Side-chain changes in a nanobody against a helix-hairpin-helix domain-containing protein

Target, a helix-hairpin-helix domain-containing protein from Actinomycetes: MSTSPTSSTSPTSLNELPRIGAPASRGLGAAGFTTLRQLAGVPRQDLAQLHGVGPKALDIIEAALSEHGLSLK

Starting nanobody (VHH): EVQLLESGGGEVQPGGSLRLSCAASGFIIKNSIMSWYRQAPGKQREWVSTIFPKGFTHYAESVKGRFTISRDNAKNTLYLQMSSLRAEDTAVYYCARMYLGNDPYSSPGDGAVWGQGTLVTVKP

Predicted starting complex, target first:
């Protein structure tokens, strides 16, 4: 049973959303965002207006994007 | 009272074009997250496109490159320009203002304002 407790876990796949809670995932999904890739370059302040999408969820998304050299706008 | 009225649907040949309109009253489209959805017979309503207050646009993969969402803020009207239409695009198209409620357990569409829909039929 070998595990690495460091941040060596793989980045969130660009084909999925990071763990941001069910409300945030539903709000993003309603506006058509089901993958991390789709969020690259989207204005953060616009995403913050979606139902269920708060600052904590956006911080997680921004961190996940940065692991791929991407960002929100 | 907030209302949305879709128009512009009709019958079209494959490869053809249509422009759908969604006239809004009771609120300002410029300040809203606006979306198009569609529902084919026997299927769940599916998301098509969204435009955000600052102008960012987002499209379903199945329509990307063929559909363009836009708005005329002076007319308070949302548009969906559809081109290269295919049989799979046949559906009732709905515009919606996305509701920004903070109830984490409701569906995001539970407080949205929807229009009555406009039928687009792409003949085989």
């Amino acid at each position: 049973m070998s595990t690495s407790p460091t941040s060596s876990t793989s980045p969130t796949s660009l084909n999925e959303l990071p763990r941001i809670g069910a409300p945030a995932s539903r709000g993003l999904g309603a506006a058509g965002f089901t993958t991390l890739r789709q969020l690259a370059g989207v204005p953060r302040q616009d995403l913050a207006q979606l139902h269920g999408v708060g600052p904590k969820a956006l911080d997680i998304i921004e961190a996940a994007l940065s692991e791929h050299g991407l960002s929100l706008k | 009272e907030v209302q949305l009225l879709e128009s512009g649907g009709g019958e079209v040949q494959p490869g053809g074009s249509l422009r759908l309109s969604c006239a809004a009253s009771g609120f300002i489209i410029k300040n809203s997250i606006m979306s198009w959805y569609r529902q084919a017979p026997g299927k769940q309503r599916e998301w098509v496109s969204t435009i955000f207050p600052k102008g960012f646009t987002h499209y379903a993969e199945s329509v990307k490159g063929r559909f363009t969402i836009s708005r005329d803020n002076a007319k308070n009207t949302l548009y969906l320009q559809m081109s290269s239409l295919r049989a799979e695009d046949t559906a009732v198209y709905y515009c919606a203002r996305m509701y920004l409620g903070n109830d984490p357990y409701s569906s995001p569409g539970d407080g949205a304002v929807w229009g009555q829909g406009t039928l687009v039929t792409v003949k085989p």

The site on the target combines helical residues, including Ala30, Ala31, Gln38, Asp46 and Gln49, with loop residues such as Gly32, Phe33, Val42, Pro43, Leu50 and His51. In the starting complex, the nanobody's framework residues Tyr37 and Trp47 meet the target stretch from Ala30 to Gly32. CDR1 lies against target Gln49 and Leu50, CDR2 covers the surface from target Phe33 to Asp46, and CDR3 reaches target Arg26, Ala30 and His51.

All structures and binding outcomes here are computer predictions, not measurements. Numbering is sequential along each chain and follows no antibody scheme. Target residues are marked as such, and all others belong to the nanobody. Each design is made from, and compared with, the parent sequence, meaning the best one so far.

1. Tyr105Asp leaves predicted binding essentially unchanged. The CDR3 tyrosine only grazes target Arg26, and the aspartate makes no lasting contact with the target. A negative charge might be expected to attract that arginine, but no salt bridge appears. The starting nanobody remains the parent sequence.

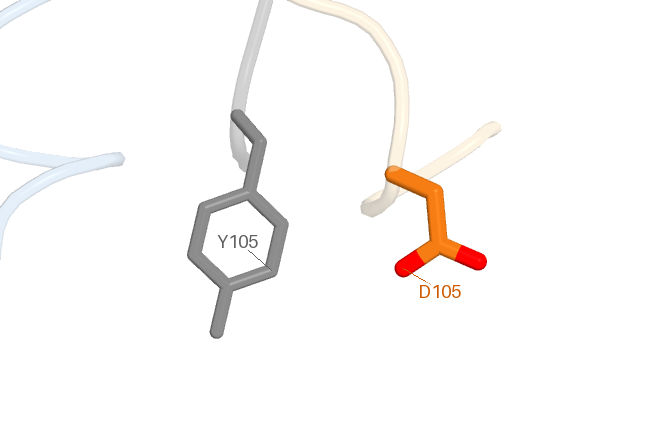
Tyr105Asp, with the old binder laid onto the new pose, the old side chain gray and the new one orange; target residues, blue in close-ups, are too distant to be drawn here. The close-ups each come from a single predicted structure, whose polar contacts are dashed; the text goes by what most predictions agree on, which may be fewer bonds.

2. Gly101Arg improves predicted binding. The backbone of this CDR3 glycine hydrogen-bonds to target His51, whereas the arginine pairs its backbone with that of target Gln49. In CDR2, Lys54 stops packing against target Asp46. Because the new bond uses main-chain atoms, the benefit may come from how the loop sits once a flexible glycine is replaced. Arg101 is carried forward.

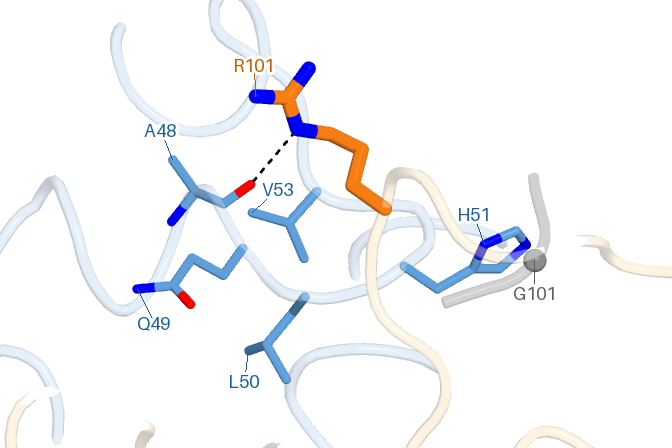
Gly101Arg, with the old binder laid onto the new pose, beside target Gln49, Leu50, His51 and Val53.

3. With His58Val, predicted affinity is much lower. The CDR2 histidine hydrogen-bonds to the backbone of target Gly32 and rests against target Gly32, Phe33 and Gln38. Valine keeps only the contact with target Phe33. It is shorter and has no polar side-chain atom, so the loss of both reach and hydrogen bonding probably explains the drop. His58 stays.

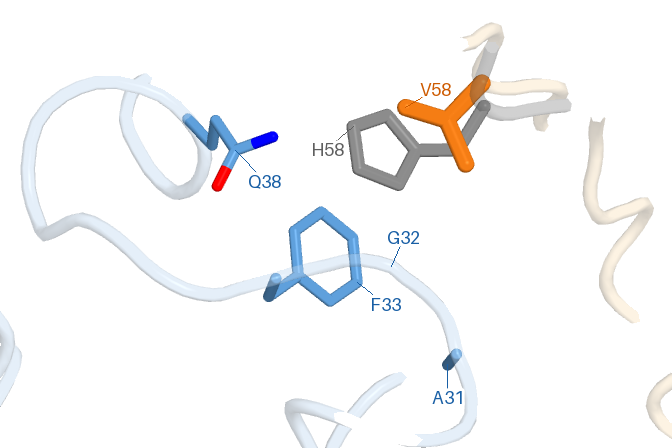
His58Val among target Ala31, Gly32, Phe33 and Gln38.

4. Gly111Thr ranks higher than the parent sequence. Glycine at this CDR3 position has no persistent contact with the target, while threonine sits against target Ala30. Thr50 in CDR2 also gains contact with target Ala31. A small side chain seems to fill space beside these helical alanines, whose methyl groups allow a close approach. Thr111 joins the parent sequence.

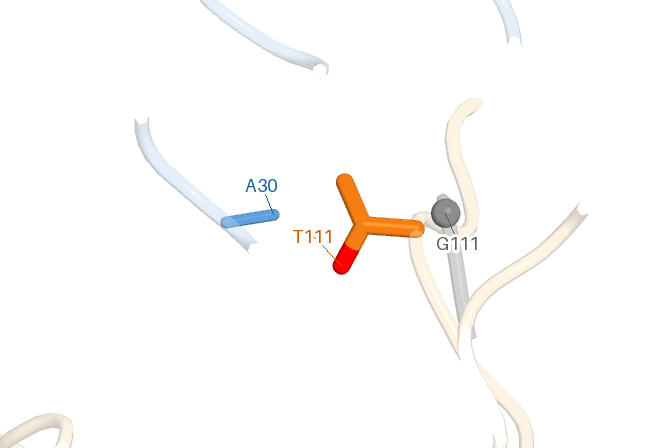
Gly111Thr next to target Ala30.

5. Arg101Ile reduces predicted binding. The backbone pairing with target Gln49 survives, but the hydrogen bond that Arg101 makes to the backbone of target Val53 in the current parent sequence is lost. A new bond from the Leu100 backbone to target His51 does not make up the difference. Arginine's length and hydrogen-bond donors may suit this target loop better than a short, branched hydrocarbon, and Arg101 is kept.

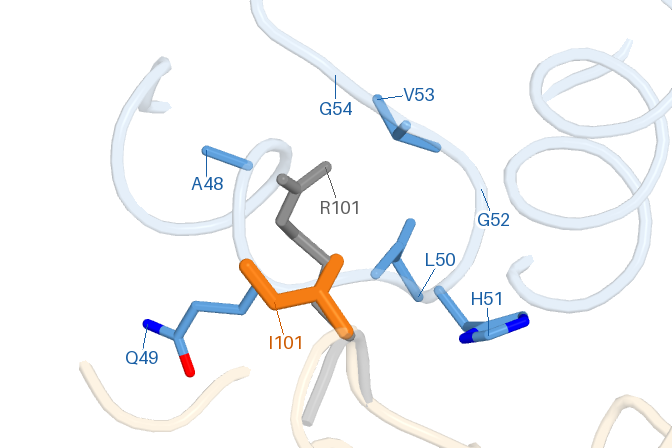
Arg101Ile along the target segment from Ala48 to Gly54.

6. Ile33Phe/Arg101Tyr ranks lower. In CDR1, phenylalanine keeps isoleucine's contact with target Leu50 but trades target Gln49 for Asp46. Tyr101 retains the backbone bond to target Gln49 and lacks the one to target Val53. Extra packing appears, of Phe52 on target Val42 and Thr111 on target Arg26, without a net benefit. The missing bond recalls design 5, but either change could be responsible, and neither is retained.

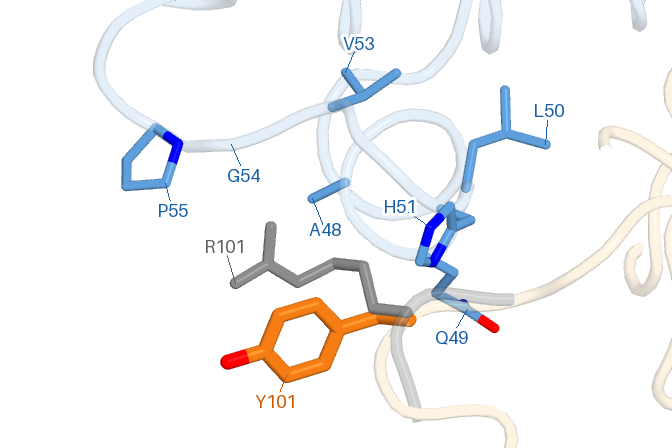
Arg101Tyr near target Gln49, Leu50, His51, Val53 and Pro55.

7. Leu100Tyr gives higher predicted affinity. Leucine in CDR3 lies against target Gln49, whereas tyrosine only brushes target Gln49, Leu50 and His51, so its own contacts do not explain the gain. Its neighbour Tyr99, however, now packs against target His51, which suggests an indirect effect through the shape of the loop. Tyr100 is carried forward.

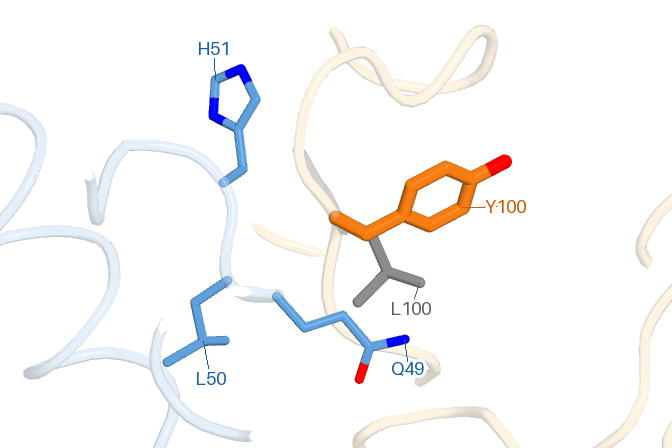
Leu100Tyr facing target Gln49, Leu50 and His51.

8. Lys54Asn/Phe56Ile sharply reduces predicted binding. In this parent sequence, Lys54 lies along target Pro43, Gln45 and Asp46 and hydrogen-bonds to the latter two; asparagine offers only a bond to target Asp46. Ile56 touches target Pro43 but loses phenylalanine's contact with target Val42. His58 also loses its hydrogen bond and packing with target Gly32. The disturbance thus seems to spread along CDR2, though it cannot be assigned to one change. Both are dropped.

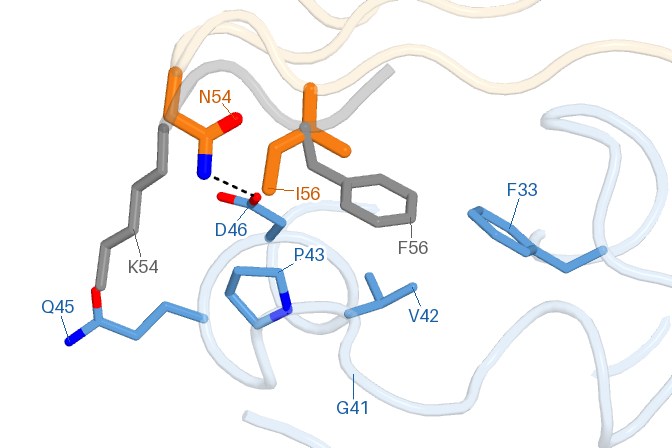
Lys54Asn/Phe56Ile with target Phe33, Val42, Pro43, Gln45 and Asp46.

9. Ile33Val/Met98Ile ranks about level with the parent sequence. Valine, one carbon smaller than isoleucine, gives up target Gln49 but still meets target Leu50. In CDR3, isoleucine takes over methionine's contact with target Ala30. Both changes preserve nonpolar contact with a nonpolar partner, a plausible reason for the tolerance. The parent sequence stays as it is.

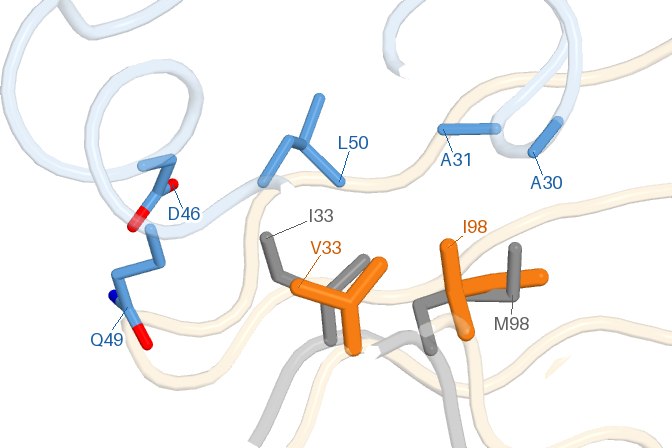
Ile33Val/Met98Ile with target Ala30, Ala31, Asp46, Gln49 and Leu50.

10. For Met98Ile alone, predicted binding is practically unchanged. Isoleucine rests on target Ala30, as methionine does, and also reaches target Leu50. Either hydrophobic side chain appears adequate here, and an added contact need not raise predicted affinity. The parent sequence is unaltered.

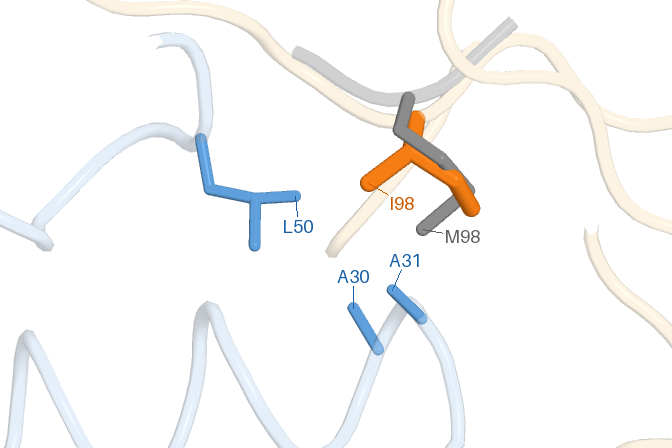
Met98Ile beside target Ala30, Ala31 and Leu50.

11. Ile33Val alone makes little difference to predicted affinity. Contact with target Gln49 again disappears while that with target Leu50 remains, and Phe52 now leans on the same leucine. Together with design 10, this indicates that design 9 combines two nearly neutral changes, with no sign of a gain cancelling a loss. Ile33 stays.

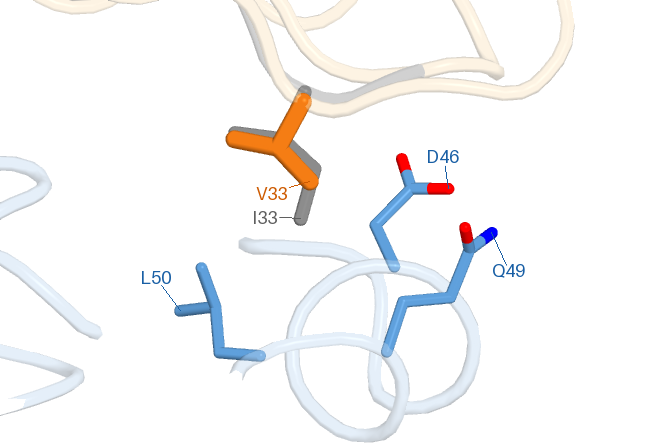
Ile33Val near target Asp46, Gln49 and Leu50.

12. Phe56Trp/Arg101Leu ranks far lower. Tryptophan covers target Val42 and Pro43 just as phenylalanine does, leucine keeps the backbone bond to target Gln49, and Lys54 loses its packing on target Gln45. These modest differences do not account for so large a drop. The bulkier ring may fit poorly, or arginine's polar tip may be missed, but the pair does not separate these possibilities. Neither change is kept.

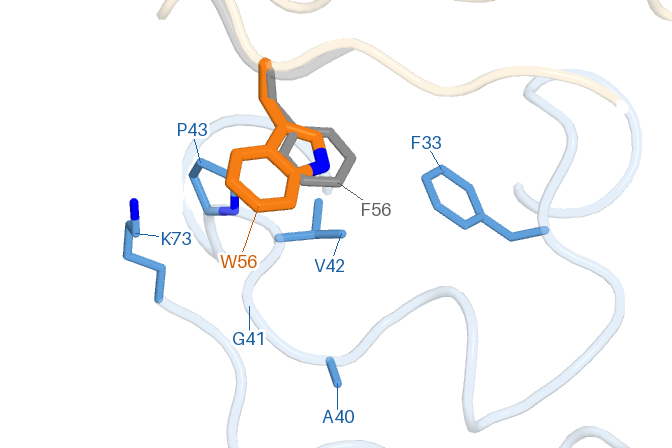
Phe56Trp with target Phe33, Gly41, Val42 and Pro43.

13. His58Asp/Tyr100Gln greatly reduces predicted binding. Aspartate loses the hydrogen bond to target Gly32 and only skims target Phe33 and Gln38. Gln100 packs against target Gln49, while Lys54 no longer does so against target Gln45. Design 3 makes position 58 a likely contributor, since aspartate, like valine, has neither a ring nor a side-chain donor. However, the favorable Tyr100 is removed too. The parent sequence stands.

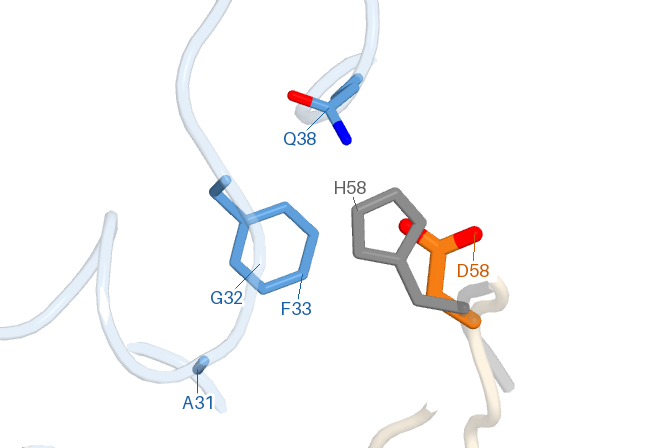
His58Asp among target Ala31, Gly32, Phe33 and Gln38.

14. With Thr111Val, predicted affinity is far lower. Valine has nearly the shape of threonine, with a methyl in place of the hydroxyl, yet it fails to hold the contact with target Ala30. Framework Trp47 also loses a hydrogen bond to the backbone of target Ala31. Filling space therefore seems insufficient to explain design 4. The hydroxyl may help position CDR3, although it shows no direct bond to the target. Thr111 is retained.

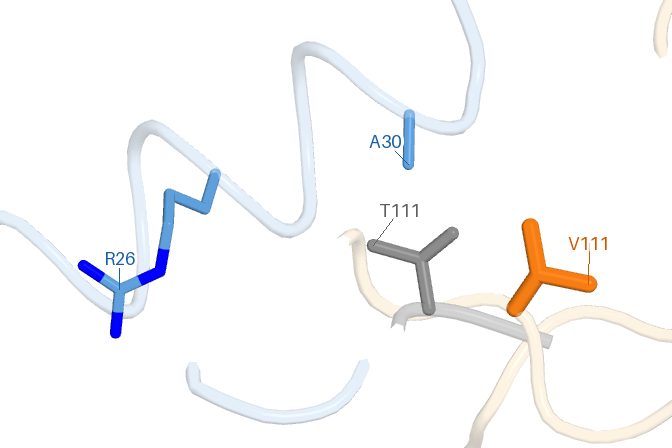
Thr111Val with target Arg26 and Ala30.

15. Pro53Lys ranks lower. The CDR2 proline sits against target Asp46, whereas lysine makes only glancing contact with target Asp46 and Gln49, and neighbouring Lys54 loses its packing on target Gln45. Proline's rigid ring may shape the loop in a way that matters more than a positive charge near the aspartate. Pro53 stays.

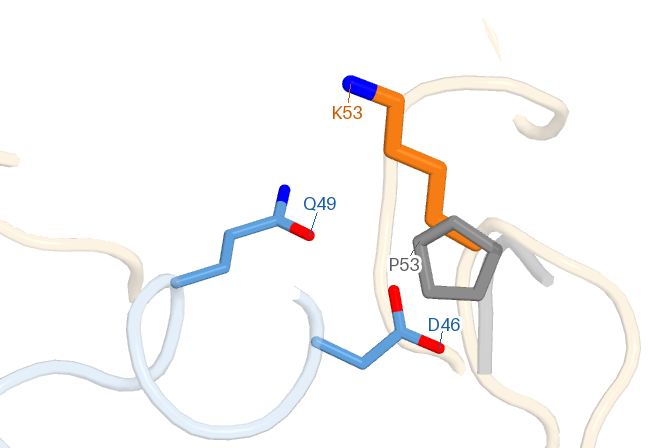
Pro53Lys beside target Asp46 and Gln49.

16. Phe56Tyr/Ser106Pro reduces predicted binding. Tyrosine keeps the contacts with target Val42 and Pro43, and in CDR3 proline turns serine's light touch on target His51 into firmer packing. Lys54 again stops packing on target Gln45, but the contacts give no clear cause. A hydroxyl beside a nonpolar patch or a stiffer CDR3 could each carry a cost. Both changes are set aside.

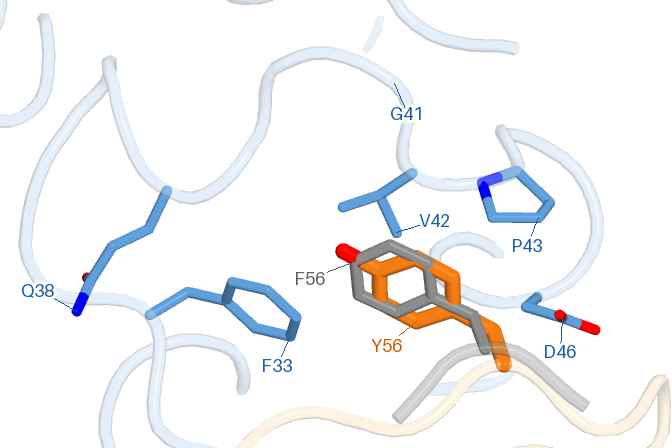
Phe56Tyr with target Phe33, Gln38, Val42, Pro43 and Asp46.

17. Tyr100Arg lowers predicted affinity. Arginine engages the target more directly than tyrosine, packing against and hydrogen-bonding to target Gln49 while its backbone bonds to target His51. Meanwhile, Lys54 loses its packing on target Asp46. As in design 7, direct contacts at position 100 are a poor guide, and the residue's influence on the surrounding pose may matter more. Tyr100 remains.

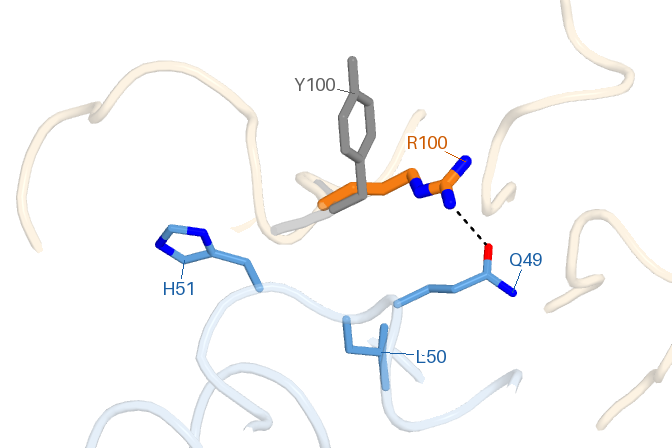
Tyr100Arg facing target Gln49, Leu50 and His51.

18. Lys54Ser/Met98Ile improves predicted binding. Serine gives up lysine's packing and its hydrogen bond to target Gln45, but keeps the backbone bond to target Asp46 and adds one from its side chain. Ile98 maintains the contact with target Ala30. Since Met98Ile alone is neutral in design 10, the gain probably depends on serine, whose short hydroxyl side chain is well suited to a nearby carboxylate. Both changes are carried forward.

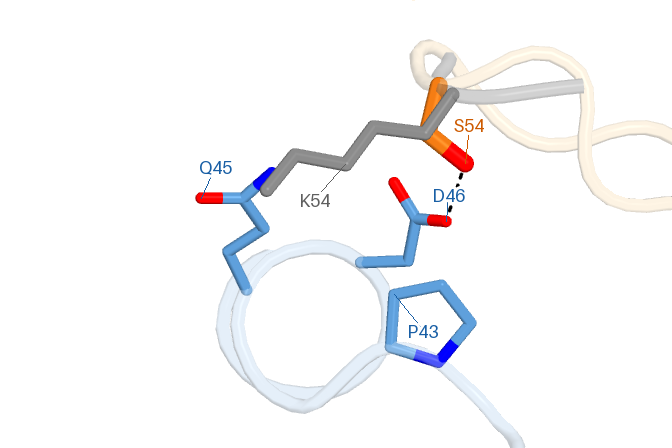
Lys54Ser with target Pro43, Gln45 and Asp46.

The best sequence overall is design 18, which carries Lys54Ser/Met98Ile/Leu100Tyr/Gly101Arg/Gly111Thr. It ranks far higher than the starting nanobody, and its interface is predicted with confidence.

Final nanobody: EVQLLESGGGEVQPGGSLRLSCAASGFIIKNSIMSWYRQAPGKQREWVSTIFPSGFTHYAESVKGRFTISRDNAKNTLYLQMSSLRAEDTAVYYCARIYYRNDPYSSPGDTAVWGQGTLVTVKP

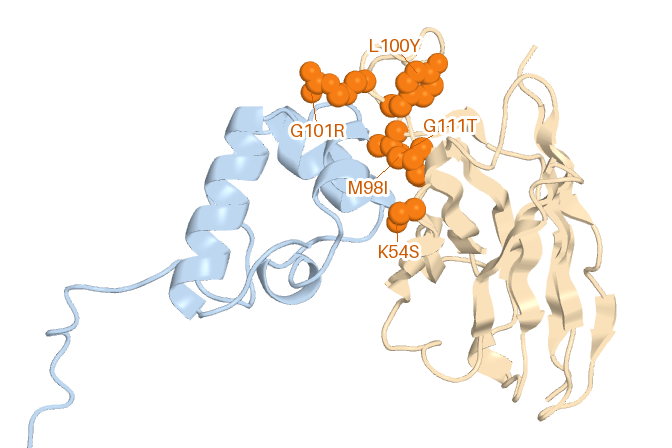
The whole final complex, with the target pale blue, the nanobody pale orange and the side chains that differ from the start as orange spheres.

Against this target, the predictions favor a binder that hydrogen-bonds to exposed backbone and packs closely around small nonpolar residues. Tyr37, Trp47, Thr50 and His58 bond to the target backbone from Ala30 to Gly32. The clearest preferences are for histidine's polar ring at 58 and threonine's small, hydroxyl-bearing side chain at 111, since valine at either position greatly reduces predicted binding.

Elsewhere in CDR2, the favored arrangement has proline at 53, serine at 54 bonding to target Asp46, and phenylalanine at 56 over target Val42 and Pro43. In CDR3, it has tyrosine at 100 and a long, polar arginine at 101, with Tyr99 and Arg101 pairing backbone to backbone with target His51 and Gln49, respectively. Positions 33 and 98 tolerate the conservative hydrophobic changes tried.

The predictions argue against lysine at 53, arginine at 100, isoleucine at 101, and glycine at 101 or 111. Aspartate at 58, tyrosine or leucine at 101, and isoleucine, tryptophan or tyrosine at 56 also call for caution, though each appears only alongside a second change.